# Shaping a minibinder against a potassium transporter component

Our target is the potassium transporter peripheral membrane component from unclassified Candidatus Hydrogenedentes.

Target sequence: MRSDAMVAQAEAYENLSRKAAMTLESATVHAGAVLANVSVRNANFPEEAILGAIRRGSATVVPRGSTLIHPGDELILLTTQEKSPQIREWLTEKTQ

Starting binder: SEEEEEEEELRRAAAELERIISRYARELGMSEEEVRELVRRIGGLFDADYVRQLVRKLEKASPEIAIALIGNLIFLVPYLEAELQ

Folding the sequences together gives this model.
């Protein structure tokens, strides 16, 4: 009984670890793109994605709501394996 | 002051985040202390507005998506801390 519960918990954790695997989608913001000069707060990133970091030149910028996205920025989004293609498409549309 | 207002808003948003992540702690293999520590580190990196948006995303997400996004945060946090020194 105790062993059965532990086995079930271990199996659930292993499954969650695979599904929780970090999947990155990134793109460079081009001048004139929809996201250029838009704040993180106003960018309306998809519900299945988190803006995790902005690469600006050689630096990493921690995104804050007021952070303004600049032309030339590389946006690094965290998402799930299942949603990654949809996030990539969204990101391409908003950064070109 | 504006600094005191931001800190209070961040504390409130962090408490909401802790409640949501705690909902999935068993599935994530996290103790209460580990959840609290993750939330503290997130509050040290991001502002209240970012944390509130994160809370809204996790509240709307299905359990599977919420768990996956929280799992991504577990790896994101140390990466950003290292980048900031």
């Amino acid at each position: 009984m105790r062993s059965d519960a532990m086995v079930a918990q271990a199996e659930a954790y292993e499954n969650l670890s695979r599904k929780a695997a970090m999947t990155l989608e990134s793109a460079t913001v081009h001048a004139g793109a929809v996201l250029a000069n838009v704040s993180v707060r106003n960018a309306n990133f998809p519900e299945e994605a988190i803006l995790g970091a902005i690469r600006r030149g050689s630096a990493t910028v921690v995104p804050r709501g007021s952070t303004l996205i600049h032309p030339g920025d590389e946006l690094i989004l965290l998402t799930t394996q299942e949603k990654s293609p949809q996030i990539r498409e969204w990101l391409t549309e908003k950064t070109q | 002051s504006e600094e005191e207002e931001e800190e209070e808003e961040l504390r409130r948003a962090a408490a909401e985040l802790e409640r949501i992540i705690s909902r999935y702690a068993r599935e994530l293999g996290m103790s209460e202390e580990e959840v609290r520590e993750l939330v503290r580190r997130i509050g040290g990196l991001f502002d209240a507005d970012y944390v509130r948006q994160l809370v809204r995303k996790l509240e709307k997400a299905s359990p599977e998506i919420a768990i996956a996004l929280i799992g991504n945060l577990i790896f994101l946090v140390p990466y950003l801390e290292a980048e900031l020194q």

Every structure and binding effect we discuss is computed, not measured.

## 1. D47T/L80F

We begin with the binder's Asp47, a loop residue that rests against target Arg64 and hydrogen-bonds to the backbone of Gly65, and its Leu80, which meets target Val62 from helix 4.

The likely effect of D47T/L80F is that predicted binding gets much weaker. No reliable bound structure emerges. Threonine may miss the hydrogen bond, or phenylalanine may be too bulky, but we cannot separate the two. The starting design remains our best so far, the incumbent.

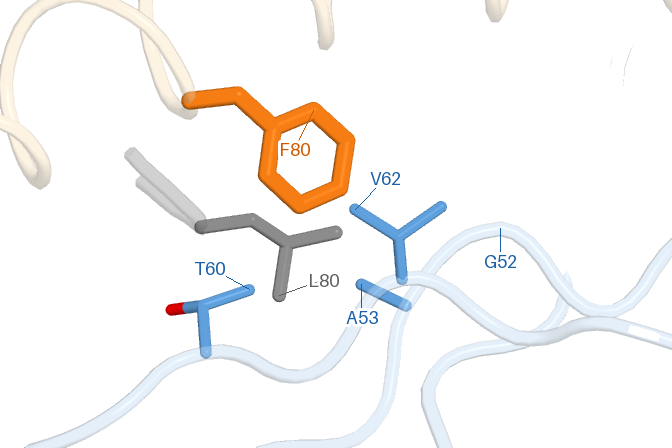
L80F, with the old side chain gray, the new one orange, and target Gly52, Ala53, Thr60 and Val62 blue. Throughout, dashed lines are the polar contacts of just the one model drawn; the text follows the consensus of the predictions, so the two can differ.

## 2. D47W/K60N

Binder Asp47 changes again, now with Lys60 in helix 3, which lies against target Glu47 and forms a salt bridge with it.

If D47W/K60N is made, the binder is predicted to bind far worse. Again, it cannot be placed with confidence. Both variants so far remove Asp47, hinting that it matters, although asparagine also gives up the charge facing target Glu47.

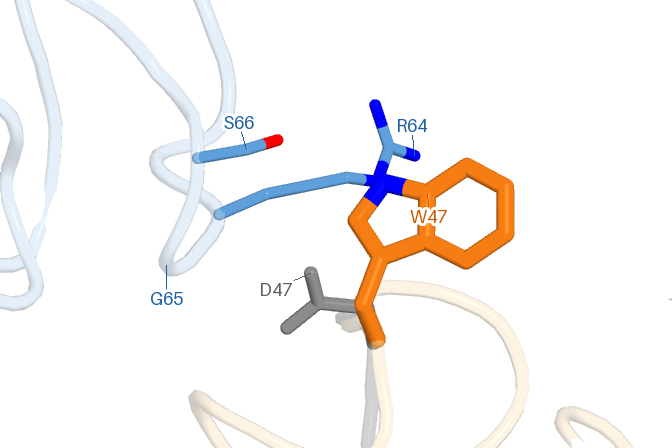
D47W, laid onto the earlier design's pose, beside target Arg64, Gly65 and Ser66.

## 3. F46L/N72M

The binder's loop residue Phe46 covers target Val62 and Pro63. Its Asn72, in helix 4, touches target Met22 and Leu78 and hydrogen-bonds to the Thr79 backbone.

Change both, and the modelled hold on the target is much looser. The binder shifts, bringing its Tyr50 against target Arg64. Met72 reaches target Met22, Ile50, Leu78 and Thr79, but Leu46 only grazes Val62. Losing the aromatic ring may be costly, and so may a longer side chain at 72.

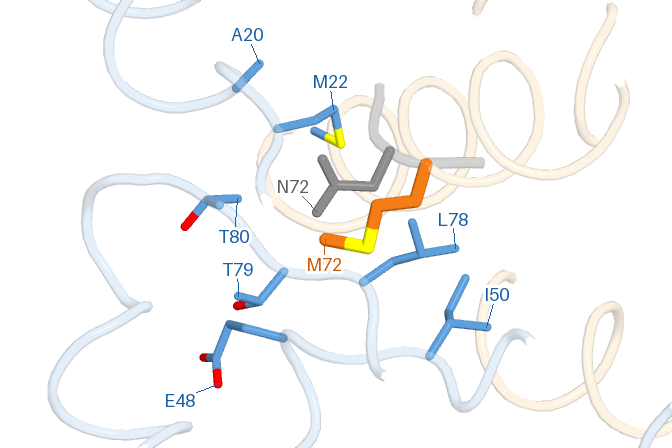
N72M among target Met22, Ile50, Leu78, Thr79 and their neighbours.

## 4. F46A/E64W

Here the binder loses the Phe46 ring that lies on target Val62 and Pro63. It also loses Glu64 in helix 4, which pairs with target Lys19 but sits near the like charge of target Glu82.

The expected effect is that binding gets much weaker. There is no trustworthy pose to inspect. Alanine probably leaves a hydrophobic patch uncovered, and tryptophan cannot form the salt bridge.

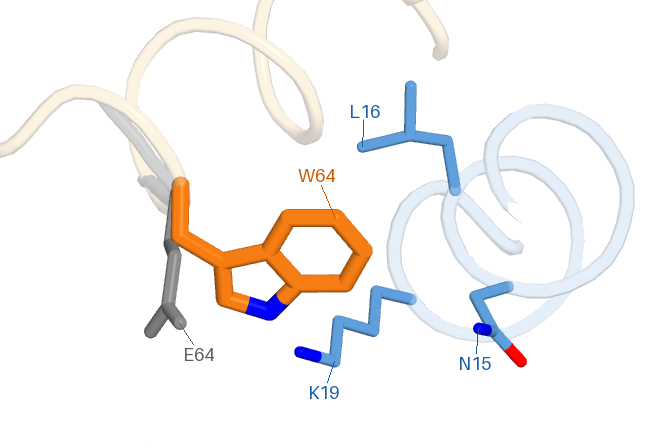
E64W, laid onto the earlier design's pose, near target Asn15, Leu16 and Lys19.

## 5. E64L/L69V

Now Glu64, the partner of target Lys19, becomes leucine, while binder Leu69, which leans on target Ile50 from helix 4, shortens to valine.

With these mutations, the binder is computed to bind far worse. In a shifted pose, Leu64 finds target Leu16, and Val69 still meets Ile50. Perhaps a hydrophobic contact is a poor exchange for the salt bridge, though valine is also less comfortable in a helix.

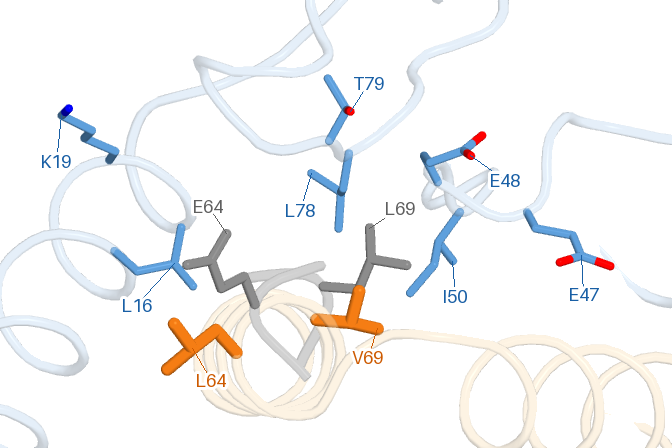
L69V and E64L with target residues including Leu16, Lys19, Ile50 and Leu78.

## 6. G29N/L69Y

Binder Gly29 sits in a loop without lasting target contact. It becomes asparagine, and Leu69, on target Ile50, grows to tyrosine.

The change leaves the predicted hold much looser. Yet Tyr69 contacts target Glu48 and Ile50 and hydrogen-bonds to the backbone of Glu47, Glu48 and Ala49, while Asn29 brushes target Gln9. These contacts do not explain the loss. Position 69 may need leucine's shape, or the loop may need glycine's flexibility.

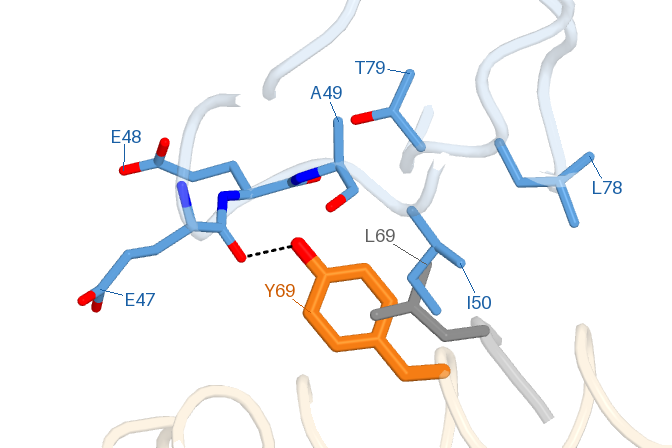
L69Y beside target Glu47, Glu48, Ala49, Ile50, Leu78 and Thr79.

## 7. I65E/F75L

Both mutations lie in binder helix 4. Ile65 lightly touches target Glu48 and Lys83, and Phe75 just reaches target Met22.

The likely effect of I65E/F75L is that modelled binding gets weaker. Leu75 settles against Met22, but Glu65 puts a negative charge near target Glu48. Repulsion is a plausible cause, with the lost ring another candidate.

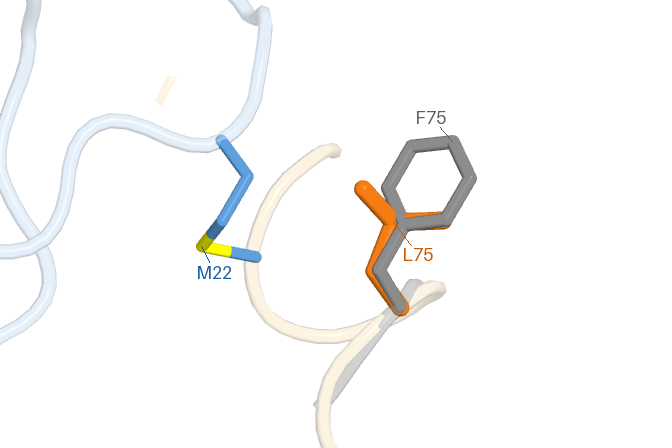
F75L next to target Met22.

## 8. E83K

Near the end of helix 4, binder Glu83 forms a salt bridge with target Arg55 and both touches and hydrogen-bonds to Thr60.

If we reverse its charge, the binder is predicted to bind about equally well. Lys83 still lies against Thr60, without either polar interaction. Those bonds seem to add little, as often happens where water competes for them. We keep the incumbent.

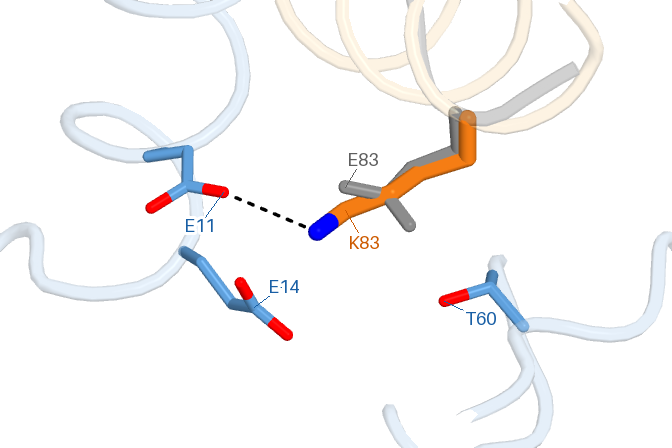
E83K, with the old binder laid onto the new pose, near target Glu11, Glu14 and Thr60.

## 9. L54Y/E64M

Binder Leu54 rests on target Ile50 from helix 3. It becomes tyrosine, while methionine replaces the Glu64 that pairs with target Lys19.

Make this change, and the computed hold is much looser. Tyr54 stays on Ile50, but binder Leu69 loses its contact there, and Met64 finds no stable partner. Tyrosine may crowd out the leucine. Notice also that every replacement of Glu64 has fared badly, though always alongside another mutation.

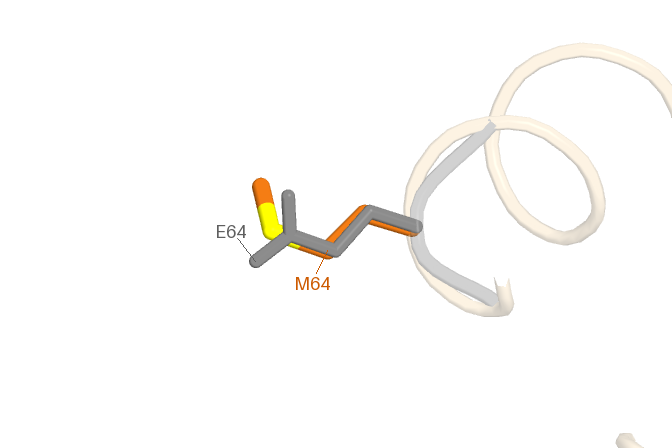
E64M, with the old binder laid onto the new pose and no target residue close enough to draw.

## 10. K60R/Y79W

Binder Lys60 lies along target Glu47 in a salt bridge. Its Tyr79, in helix 4, only skims target Ala53, Arg55 and Thr60.

The predicted effect of K60R/Y79W is that binding gets stronger, and this variant becomes the incumbent. Arg60 keeps the salt bridge, and Trp79 presses onto Ala53 and Thr60. The pose shifts: binder Lys57 loses its hydrogen bond to the target's Phe45 backbone, and Leu80 leaves target Val62. The larger ring may cover the target's strands better, but the mutations share the credit.

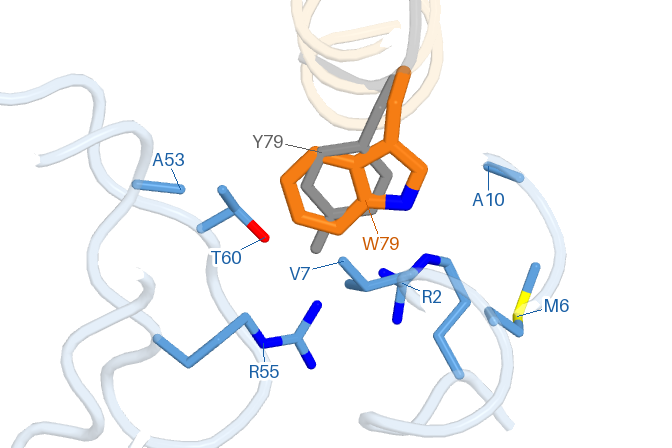
Y79W, with the old binder laid onto the new pose, near target residues including Met6, Ala53, Arg55 and Thr60.

## 11. N72G

We return to binder Asn72, this time alone. Glycine removes the side chain that touches target Met22 and Leu78 and bonds to the Thr79 backbone.

If N72G is made, the binder is expected to bind better, so we carry it forward. Gly72 itself scarcely reaches Met22 and Leu78, but look at its neighbours: Ile65 now meets target Thr80, Ile67 target Ala20, and Ala68 target Met22. Removing bulk probably lets helix 4 sit closer, outweighing glycine's usual cost in a helix.

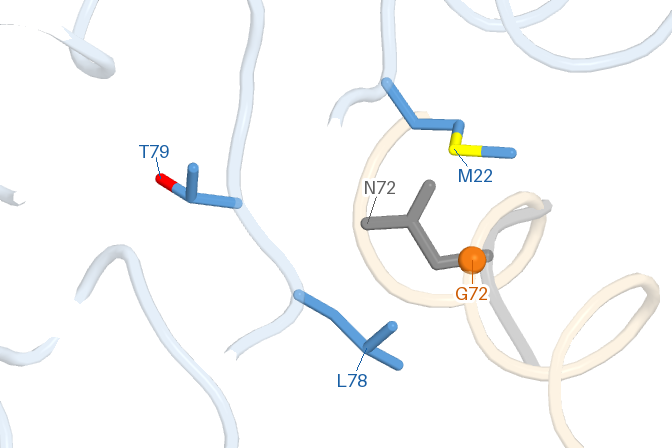
N72G facing target Met22, Leu78 and Thr79.

## 12. L28P

Over in helix 1, binder Leu28 makes only glancing contact with target Lys19 and Ala20.

Change it to proline, and the predicted hold is looser than the new incumbent's. Pro28 meets target Gln9 and Ala12, Lys57 regains the target's Phe45 backbone, and Leu73 reaches target Ile50. However, binder Lys57, Ile67 and Leu69 lose their packing against target Glu47, Ala20 and Ala49, respectively. Proline lacks a backbone amide hydrogen and may distort the helix, unsettling the fit elsewhere.

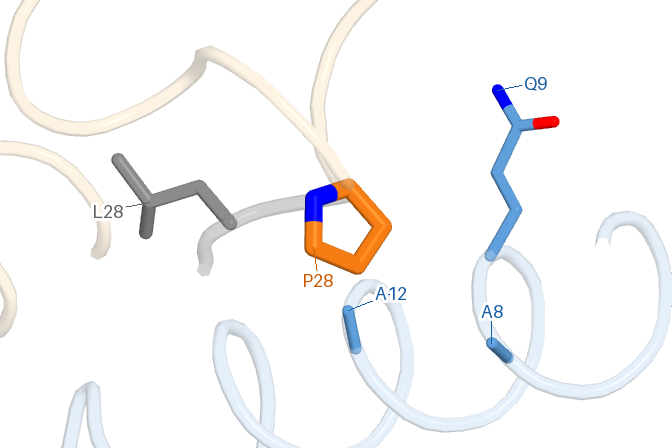
L28P, with the old binder laid onto the new pose, beside target Ala8, Gln9 and Ala12.

## 13. K57E

From helix 3, binder Lys57 hydrogen-bonds to the backbone of target Pro46 and Ala49 and lies against Glu47.

The likely effect of K57E is that computed binding gets much weaker. Glu57 hardly touches target Glu47 and Glu48. Binder Ile67, Ala68 and Leu69 lose contacts, and gains at Leu45, Phe75 and Trp79 do not compensate. Lysine can donate hydrogen bonds to backbone carbonyls, whereas glutamate cannot and is probably repelled by this acidic loop.

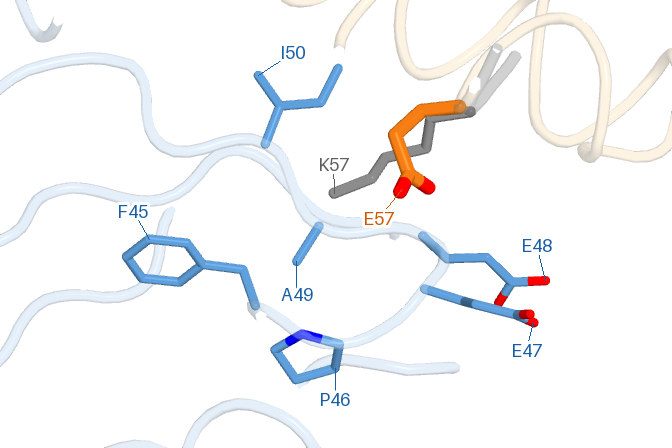
K57E against the target stretch from Phe45 to Ile50.

## 14. Q53M

Binder Gln53, also in helix 3, sits just within reach of target Arg41.

If it becomes methionine, the binder is modelled to bind about equally well. Met53 merely brushes target Ile50, and binder Leu69 loses touch with target Ala49. The position appears peripheral, and the incumbent stays.

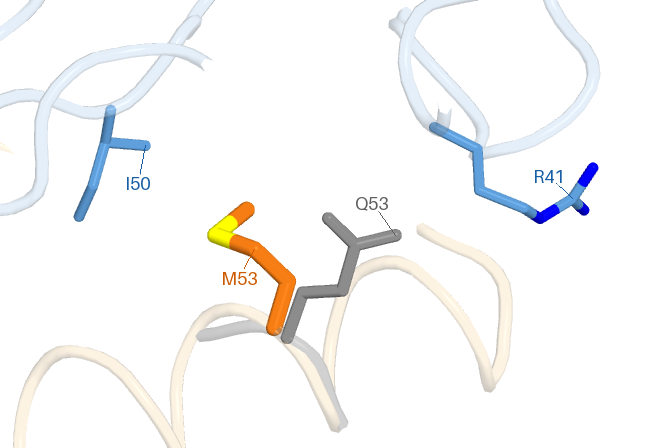
Q53M with target Arg41 and Ile50.

## 15. E34A/D49E

Binder Glu34, in helix 2, has no persistent target contact. Asp49, in helix 3, forms a salt bridge with target Arg41.

Change both, and the expected hold is neither appreciably tighter nor looser. Ala34 stays off the interface, and Glu49 keeps the bridge, although binder Tyr50, Ile65 and Leu69 lose contact with target Pro63, Glu48 and Ala49, respectively. Either acid seems to serve at 49. Neither mutation is carried forward.

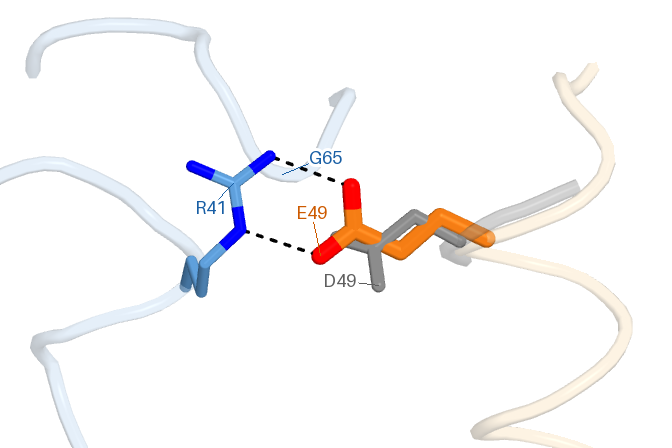
D49E near target Arg41 and Gly65.

## 16. L73A

In the incumbent, Leu73 extends from helix 4 onto target Leu78.

The predicted effect of L73A is that binding gets much weaker. Ala73 only just reaches Leu78. Binder Tyr50 and Lys57 pick up target Ile50, while Lys57 comes off target Glu47 and Leu69 off target Ala49. Alanine probably leaves a gap in the hydrophobic centre, so trimming a side chain has opposite effects at neighbouring positions 72 and 73.

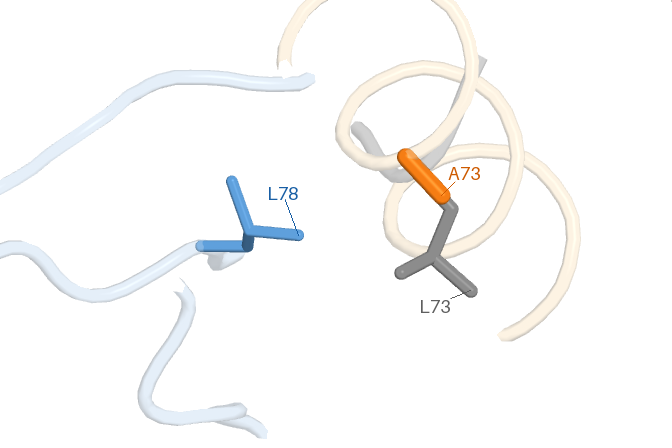
L73A opposite target Leu78.

## What this target wants from a binder

The best design carries K60R/N72G/Y79W, and its predicted binding is far better than the start's, with a confidently modelled interface.

Final binder: SEEEEEEEELRRAAAELERIISRYARELGMSEEEVRELVRRIGGLFDADYVRQLVRKLERASPEIAIALIGGLIFLVPWLEAELQ

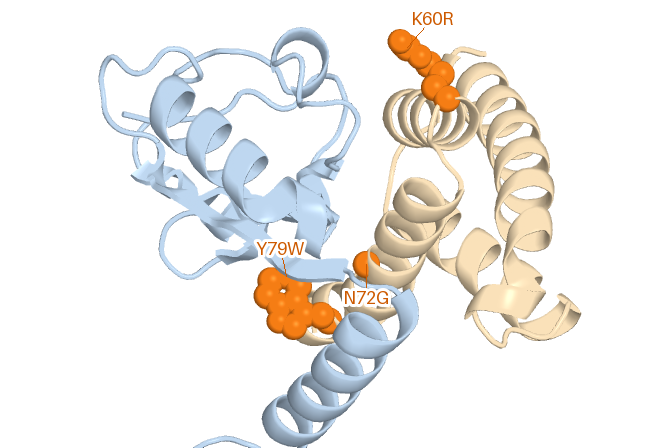
The final complex, with the target pale blue, the binder pale orange and the side chains that differ from the start as orange spheres.

The predictions favor close hydrophobic packing on the target's strands. Binder Leu54, Leu69, Leu73 and Leu76 cover the surface around target Ile50, Gly52 and Leu78, with the clearest evidence for Leu73. Beside them, glycine is favored at 72. Aromatic residues surround this centre: Phe46 on target Val62 and Pro63, Tyr50 bonded to the target's Leu51 backbone, Phe75 around target Tyr13 and Met22, and Trp79 on target Ala53, Arg55 and Thr60.

They also favor positive side chains facing the target's acidic loop, above all Lys57, accompanied by Arg60. Either acid fits at binder position 49, opposite target Arg41, and positions 53 and 83 tolerate the substitutions tried.

They argue against an acid at binder position 57, alanine at 73 and proline at 28. More tentatively, because those mutations come in pairs, they discourage an acid at 65 and replacing Phe46, Asp47, Glu64 or Leu69.